# Tuning an antibody against a Myxococcus repeat protein

The target is a tetratricopeptide repeat protein, or possibly one domain of it, from an unclassified Myxococcus. The site is mostly helical, with aromatic and aliphatic side chains set among charged ones.

Target sequence: MGLVFFEKGDFRKAEEHYRKALALEVTTTNQLALLQALVRQERTLDAPRRAEMQRLYGELKRYGGDRVDIWSNLTYVAFHLDDIPTTHRAAQRAIALGATTWHPYFYGDIAEAVGEPPNPTRALSFLERAEQLGGPRKHIASFRERLLEAQRPR

The binder is an antibody Fv. Its residues are marked HC (heavy chain) or LC (light chain) and numbered sequentially along each chain, while unmarked residues belong to the target.

Starting design: VH: QVQLQESGPGLVKPSQTLSLTCTVSGGPDLGRYSYWSWIRQPPGKGLEWIGVIFRRYLVLYSPSLKSRVSISWDTSKNQFSLKLSSVTPADTAVYYCAREKHYFFIEIIDYWGQGTMVTVSS VL: QSALTQPPSVSGTPGQSVTISCAGANNDDDDDDDVSWYQQLPGTAPKLMIYKVSKRPSGIPDRFSGSKSGNTASLTISGLQAEDEADYYCASTDDIGNWVFGTGTKLTVL

The predicted pose of the binder on its target:
Amino acid sequence: MGLVFFEKGDFRKAEEHYRKALALEVTTTNQLALLQALVRQERTLDAPRRAEMQRLYGELKRYGGDRVDIWSNLTYVAFHLDDIPTTHRAAQRAIALGATTWHPYFYGDIAEAVGEPPNPTRALSFLERAEQLGGPRKHIASFRERLLEAQRPR
Amino acid sequence: QVQLQESGPGLVKPSQTLSLTCTVSGGPDLGRYSYWSWIRQPPGKGLEWIGVIFRRYLVLYSPSLKSRVSISWDTSKNQFSLKLSSVTPADTAVYYCAREKHYFFIEIIDYWGQGTMVTVSS
Amino acid sequence: QSALTQPPSVSGTPGQSVTISCAGANNDDDDDDDVSWYQQLPGTAPKLMIYKVSKRPSGIPDRFSGSKSGNTASLTISGLQAEDEADYYCASTDDIGNWVFGTGTKLTVL
């Protein structure tokens, strides 16, 4: 139920359905589903729902299992919450577990470009992989240009 | 919330380099992980986007200014800077620093500094 | 680069509605729904009023609304007040993320 509304972009209805699912059974999957619906509405969240989003995120950062879908979605959430260390860690775990979606590669390229140490060559290779997996063309082009510009001598 | 403050000289001579700094303060999303931009407005005219820096390092510049502009980040001071070389009187404008938010492929400019007037004159 | 054309000025009387248009250059970018609107009061920095064509940030009154028809976005201000007198800019990004601002519209409240 909630997934249908989420894929249609009705994140408020997705949130409602994921709350019902979470009230029936507390699982990492249900927590992540609710978290994603809240993150997609971040710009319009009231204070209680923003606090709930932050609390759920804090719990999900401690995930230690082997599900690629959890790590891939944590990459995406961490990136959109500006948590680059978590983005990097989650992307590496998702890729090591055999991720076949573009998300850990796309968000992982940023973490590699600005990591400690920076690795822009690996970042560009992740971006190429994200493109092969059907990632968003406009944003891939933008990040590629930014990576190339940052490597140009000044 | 996030606060932005421009600083730099108000008068620059032609052919010199205009150099401005934006100090970022407030909020938990300070400088390190956001998109930080410069936008200018010549007197009585419209807004012109100059460029942006993301992750302290990843830049994108307006094509019309790309050959003369650089934007950089100073980690130790939570500041980012604009340098615009070879200025002429046409570069006279109010210069704003701003924060861009790019998430879920929605793009906005949600926080603006107060602006600083820069006059290019001999 | 796309150009965003706005009328140079519009006017209205208190309590009425005014509409400011933002016409895009011909482009085939399906992201035309990314149009945002900025209010600039005299002597101040711009302020975000509307994003993604029609969405309002927290704190923006519902008398500010946005819409799109074809390649033209519109900002409508209903219940016009004297303090709405300002310059208004539409904006969007091009295919690689460069920002393009509209030409700007001066709103006068008569």

Each variant is built on the baseline, the best design so far, and compared with it. All structures and binding effects here are computed, and only experiments could confirm them.

## 1. HC Phe54Ser and HC Arg55Lys

This CDR-H2 pair is predicted to impair binding. In the baseline, HC Phe54 rests against Phe79, Ile110 and Phe143, and HC Arg55 lies along Ile84 and Val114. The variant cannot be placed reliably on the target. Serine is probably too small and polar for that hydrophobic patch, although the lysine may share the blame.

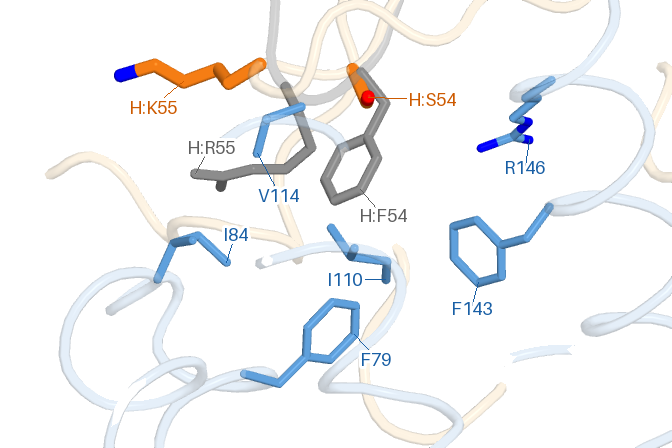
HC Phe54Ser and Arg55Lys, overlaid on the earlier pose near Phe79, Ile84 and Phe143, with old side chains gray, new ones orange and target residues blue. Dashes in these pictures mark polar contacts in a single prediction; the description keeps to bonds found in a majority of the models.

## 2. HC Tyr57Phe and HC Leu60Ile

With these CDR-H2 mutations, the variant underperforms in silico. HC Phe57 keeps the tyrosine's contact with Ala150 but trades Ala113 and Val114 for Pro120. HC Ile60 keeps Arg146 and loses Glu145, while the salt bridge from HC Lys66 to Glu145 also disappears. Even conservative substitutions can apparently disturb their neighbours.

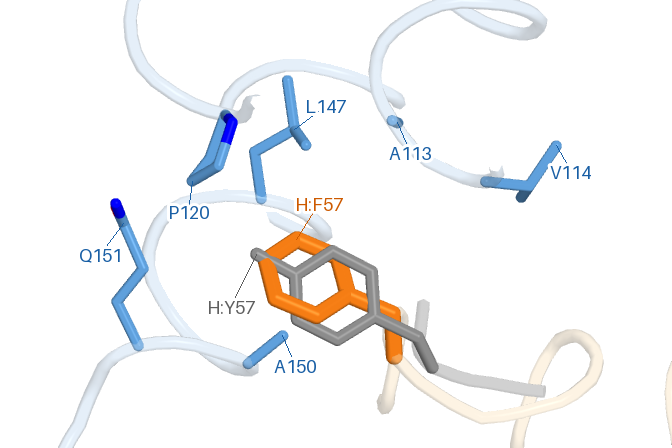
HC Tyr57Phe near Ala113, Val114, Pro120 and Ala150.

## 3. HC Tyr33Phe and LC Asp95Gly

The combination is predicted to be neutral. In CDR-H1, HC Phe33 stays against Asp82 and exchanges Ile84 for Phe79. In CDR-L3, LC residue 95 only grazes the target before and after. Neither the hydroxyl nor the carboxylate seems essential.

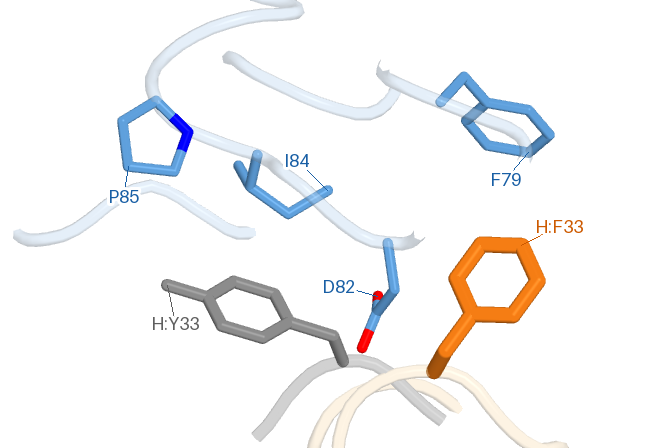
HC Tyr33Phe beside Phe79, Asp82 and Ile84.

## 4. HC Leu60Gln

This mutation is predicted to improve binding. The CDR-H2 leucine packs against Glu145 and Arg146. Glutamine preserves that packing and adds hydrogen bonds to Ser142 and Arg146. Its amide probably suits these polar surroundings better than the hydrocarbon of leucine or isoleucine. The variant becomes the baseline.

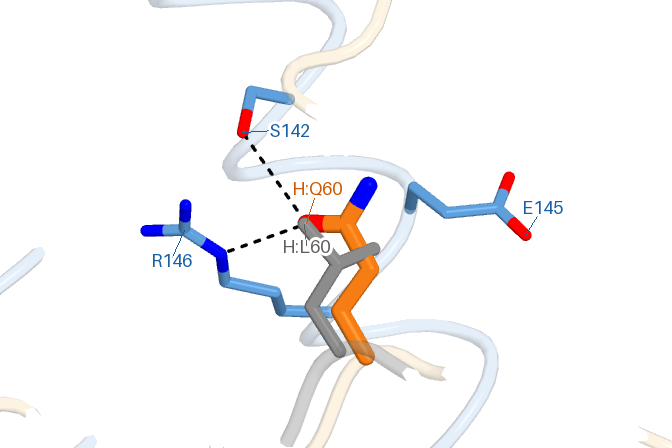
HC Leu60Gln among Ser142, Glu145 and Arg146.

## 5. HC Tyr61Arg and LC Ile96Phe

Together these are predicted to be deleterious. In CDR-H2, HC Arg61 replaces packing on Glu149 with a salt bridge, but brings positive charge close to Arg152, and HC Val59 loses Glu149. In CDR-L3, LC Phe96 turns glancing contacts into packing on Ala141 and a backbone hydrogen bond to Ser142. Repulsion may outweigh these gains, though neither mutation is tested alone.

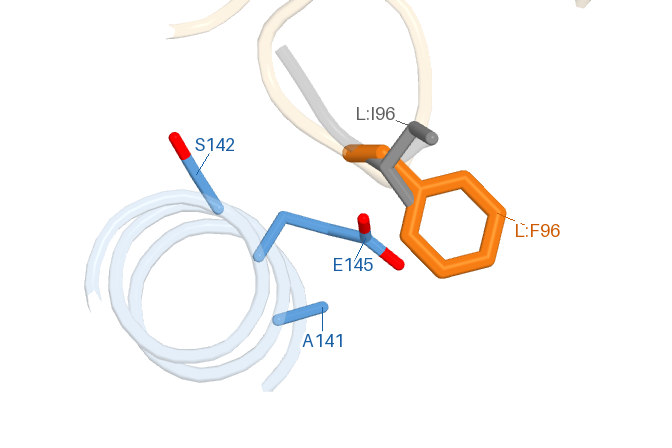
LC Ile96Phe near Ala141, Ser142 and Glu145.

## 6. HC Val59Thr

The substitution is predicted to be tolerated. Valine at this CDR-H2 position leans on Glu149, whereas the similarly shaped threonine merely brushes Glu149 and Arg146. That packing appears to matter little, and the baseline keeps valine.

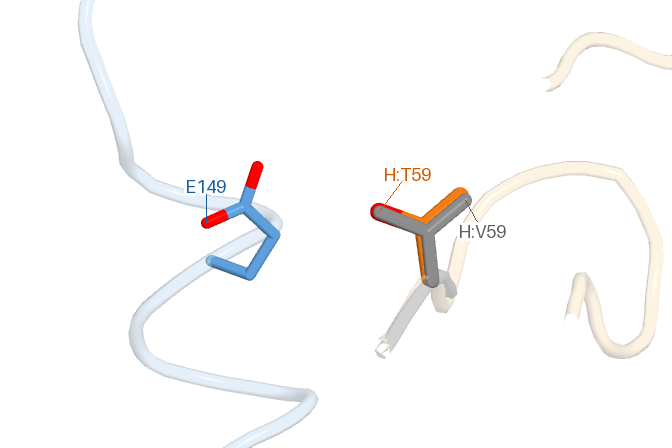
HC Val59Thr next to Glu149.

## 7. HC Tyr35Lys and LC Asp94Leu

This pair is predicted to be damaging. HC Tyr35 in CDR-H1 hydrogen-bonds to Arg146, and LC Asp94 in CDR-L3 lightly touches Lys138. Neither replacement holds a stable contact, and the binder shifts, rearranging contacts elsewhere. Lysine is plausibly a poor partner for the positive Arg146, but the LC change may contribute too.

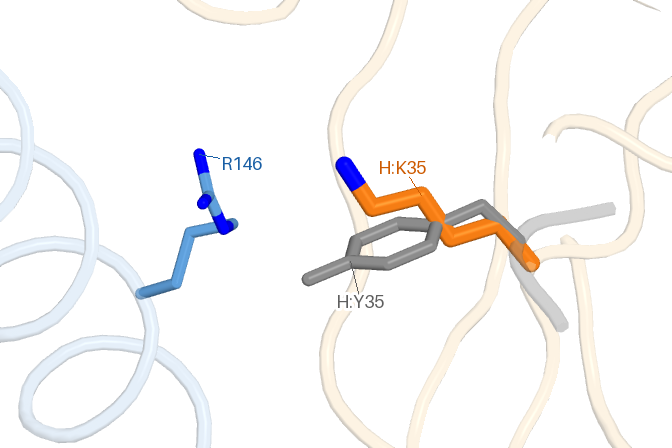
HC Tyr35Lys beside Arg146.

## 8. HC Tyr33Asn and HC Tyr103Phe

The variant outperforms the baseline in silico. Where HC Tyr33 packs on Asp82 and Ile84, asparagine hydrogen-bonds to the Phe79 backbone and, through its own backbone, to Asp82. In CDR-H3, HC Phe103 gives up the tyrosine's hydrogen bonds to the Val39 and Arg40 backbone and packs on Arg40, Glu42 and His80.

HC Arg55 also swaps a hydrogen bond to the Val114 backbone for a salt bridge with Asp82, perhaps because the smaller asparagine leaves room. The credit cannot be divided, and both mutations are carried forward.

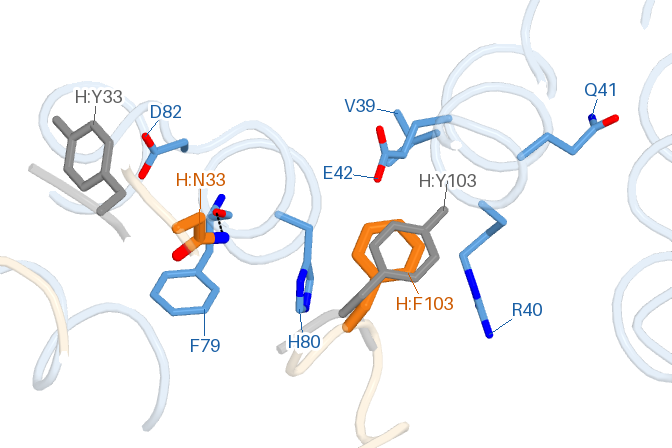
HC Tyr33Asn and Tyr103Phe with Arg40, Glu42, Phe79, His80 and Asp82.

## 9. HC Gly31Ser and HC Lys101Ile

These changes are predicted to be beneficial. In CDR-H1, HC Ser31 just reaches Asp82, where glycine has no lasting contact. In CDR-H3, HC Ile101 abandons the lysine's salt bridge with Glu42 and packs on Arg43, while HC Phe103 loses Glu42. Removing a positive charge near Arg43 may be worth more than the bridge, though the serine could also help. Both join the baseline.

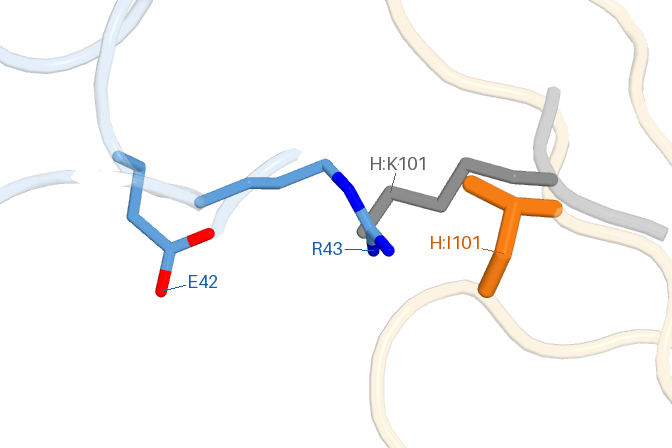
HC Lys101Ile near Glu42 and Arg43.

## 10. HC Ser31Asp and HC Phe103Pro

The pair is predicted to be harmless, with no gain to keep. HC residue 31 still only skims Asp82. HC Pro103 loses the ring's packing on Arg40, Arg43 and His80, retaining a faint touch on Arg43. Hydrogen bonds from HC Gln60 to Ser142 and from the HC Phe104 backbone to His80 also vanish. The contacts do not explain why these losses cost so little.

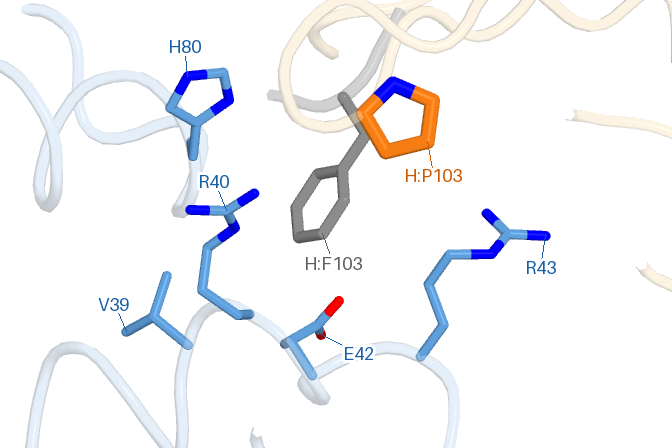
HC Phe103Pro near Arg40, Arg43 and His80.

## 11. LC Asp30Leu

No real change in binding is predicted. The CDR-L1 aspartate has only marginal contact with Arg137, and leucine has no consistent partner. HC Gln60 also stops packing on Arg146. The mutated position seems too peripheral to matter much, and the baseline stands.

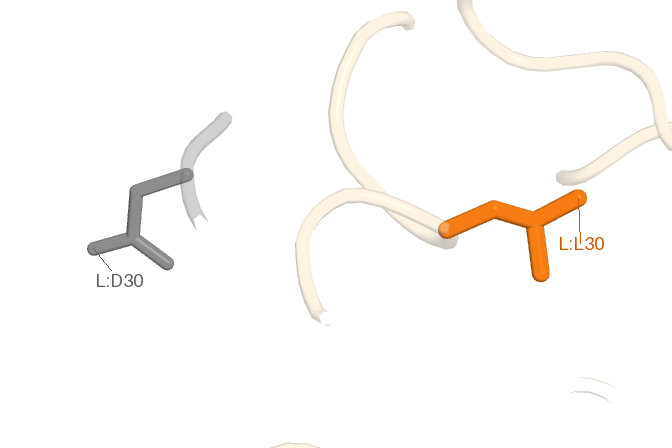
LC Asp30Leu, with the old binder overlaid on the new pose and no target residue close enough to draw.

## 12. LC Thr93Asn

In silico, this variant performs about as well as the baseline. The CDR-L3 threonine hydrogen-bonds to Lys138, which asparagine scarcely reaches, and HC Gln60 again loses its packing on Arg146. The hydrogen bond appears dispensable, but threonine stays.

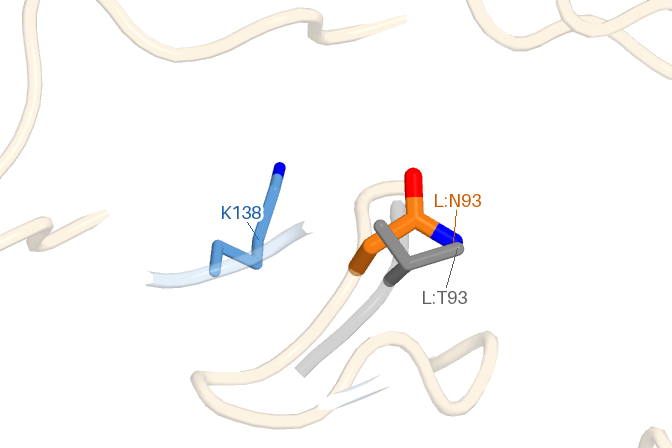
LC Thr93Asn beside Lys138.

## 13. LC Gly97Asn

A neutral effect is predicted. Glycine in CDR-L3 grazes Ser142, while asparagine packs on Lys138, and HC Gln60 gains packing on Ser142. There seems to be room for a side chain here but little reward, so it is not adopted.

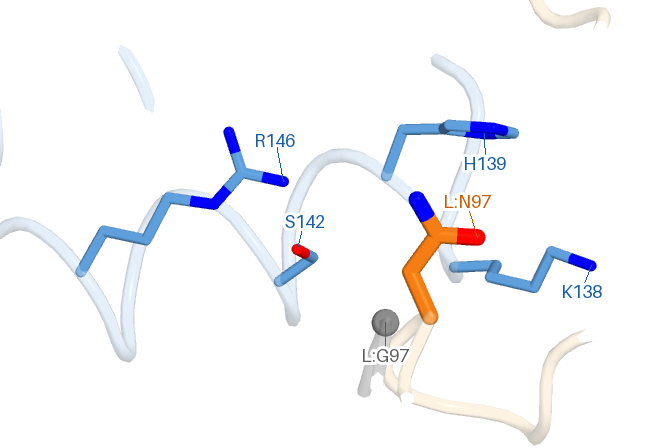
LC Gly97Asn near Lys138 and Ser142.

## 14. HC Arg32Asn and HC Ile101Asp

This combination is predicted to be advantageous. In CDR-H1, HC Asn32 packs on Asp82 as the arginine does. HC Asp101 converts packing on Arg43 into a salt bridge, although HC Gln60 loses its hydrogen bond to Ser142. The progression from lysine through isoleucine to aspartate suggests that Arg43 favors an opposite charge, but each step comes with a second mutation. This variant becomes the baseline.

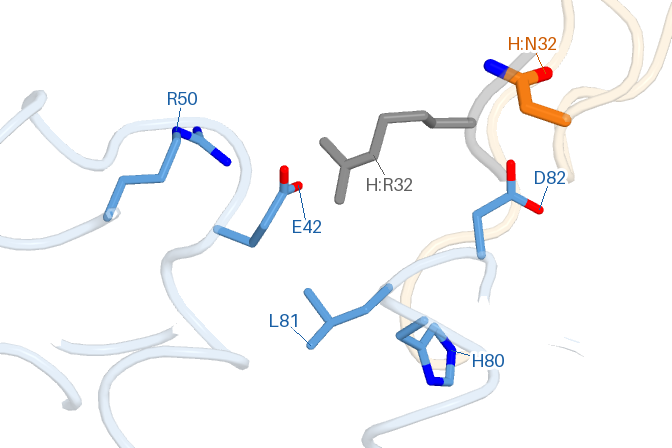
HC Arg32Asn near His80, Leu81 and Asp82.

## 15. HC Val59Thr and LC Asn98Arg

These mutations are predicted to be tolerated without improving binding. HC Thr59 again loosens the contact with Glu149. In CDR-L3, LC Arg98 forms a salt bridge with Glu145, where asparagine has no steady partner, and HC Gln60 and LC Ile96 gain hydrogen bonds. Why these additions bring no advantage is unclear from the contacts.

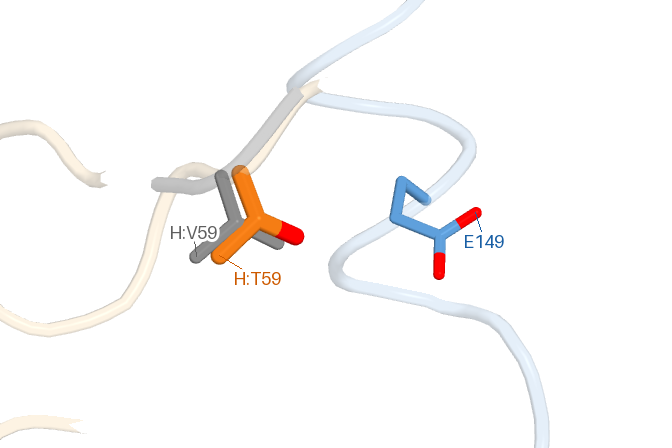
HC Val59Thr alongside Glu149.

## What the predictions favor

Variant 14 is the best design overall, with a confidently modelled interface, and it far outperforms the starting design in silico. It carries HC Gly31Ser, Arg32Asn, Tyr33Asn, Leu60Gln, Lys101Asp and Tyr103Phe, with the LC unchanged.

Final design: VH: QVQLQESGPGLVKPSQTLSLTCTVSGGPDLSNNSYWSWIRQPPGKGLEWIGVIFRRYLVQYSPSLKSRVSISWDTSKNQFSLKLSSVTPADTAVYYCAREDHFFFIEIIDYWGQGTMVTVSS VL: QSALTQPPSVSGTPGQSVTISCAGANNDDDDDDDVSWYQQLPGTAPKLMIYKVSKRPSGIPDRFSGSKSGNTASLTISGLQAEDEADYYCASTDDIGNWVFGTGTKLTVL

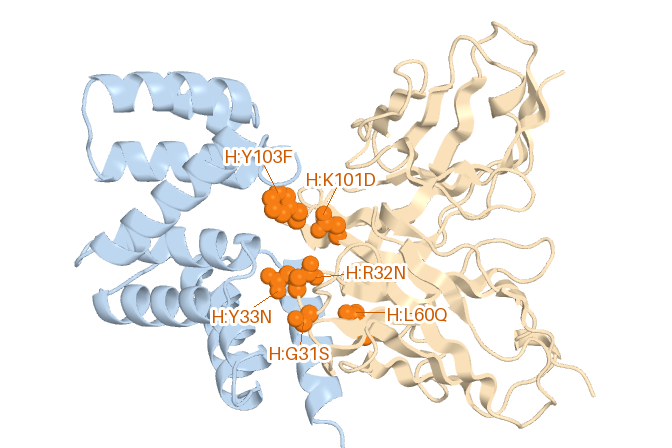
The final complex, with the target pale blue, the binder pale orange and side chains that differ from the start as orange spheres.

The predictions favor an aromatic core. HC Phe54 covers Phe79, Val114 and Phe143, with HC Leu58 nearby on Val114 and Leu147. HC Phe104 sits against Val39, Tyr76 and His80, and HC Phe105 against Trp102, Phe106 and His139. The last three binder residues are never mutated, so their importance is inferred from contacts alone.

Around this core, the models favor matched polar groups: glutamine at HC 60 and tyrosine at HC 35 for Arg146, asparagine at HC 33 for the Phe79 backbone, arginine at HC 55 for Asp82, and aspartate at HC 101 for Arg43. Only the glutamine's predicted benefit is isolated. HC Lys66 pairs with Glu145 and Glu149, and HC Glu107 with Lys138. HC 59 and LC 30, 93 and 97 accept the substitutions tried.

The paired variants argue against shrinking HC Phe54, disturbing HC Tyr57, or placing positive charge at HC 35, 61 or 101, close to target arginines. A new salt bridge is most promising where the neighbouring charges suit it too.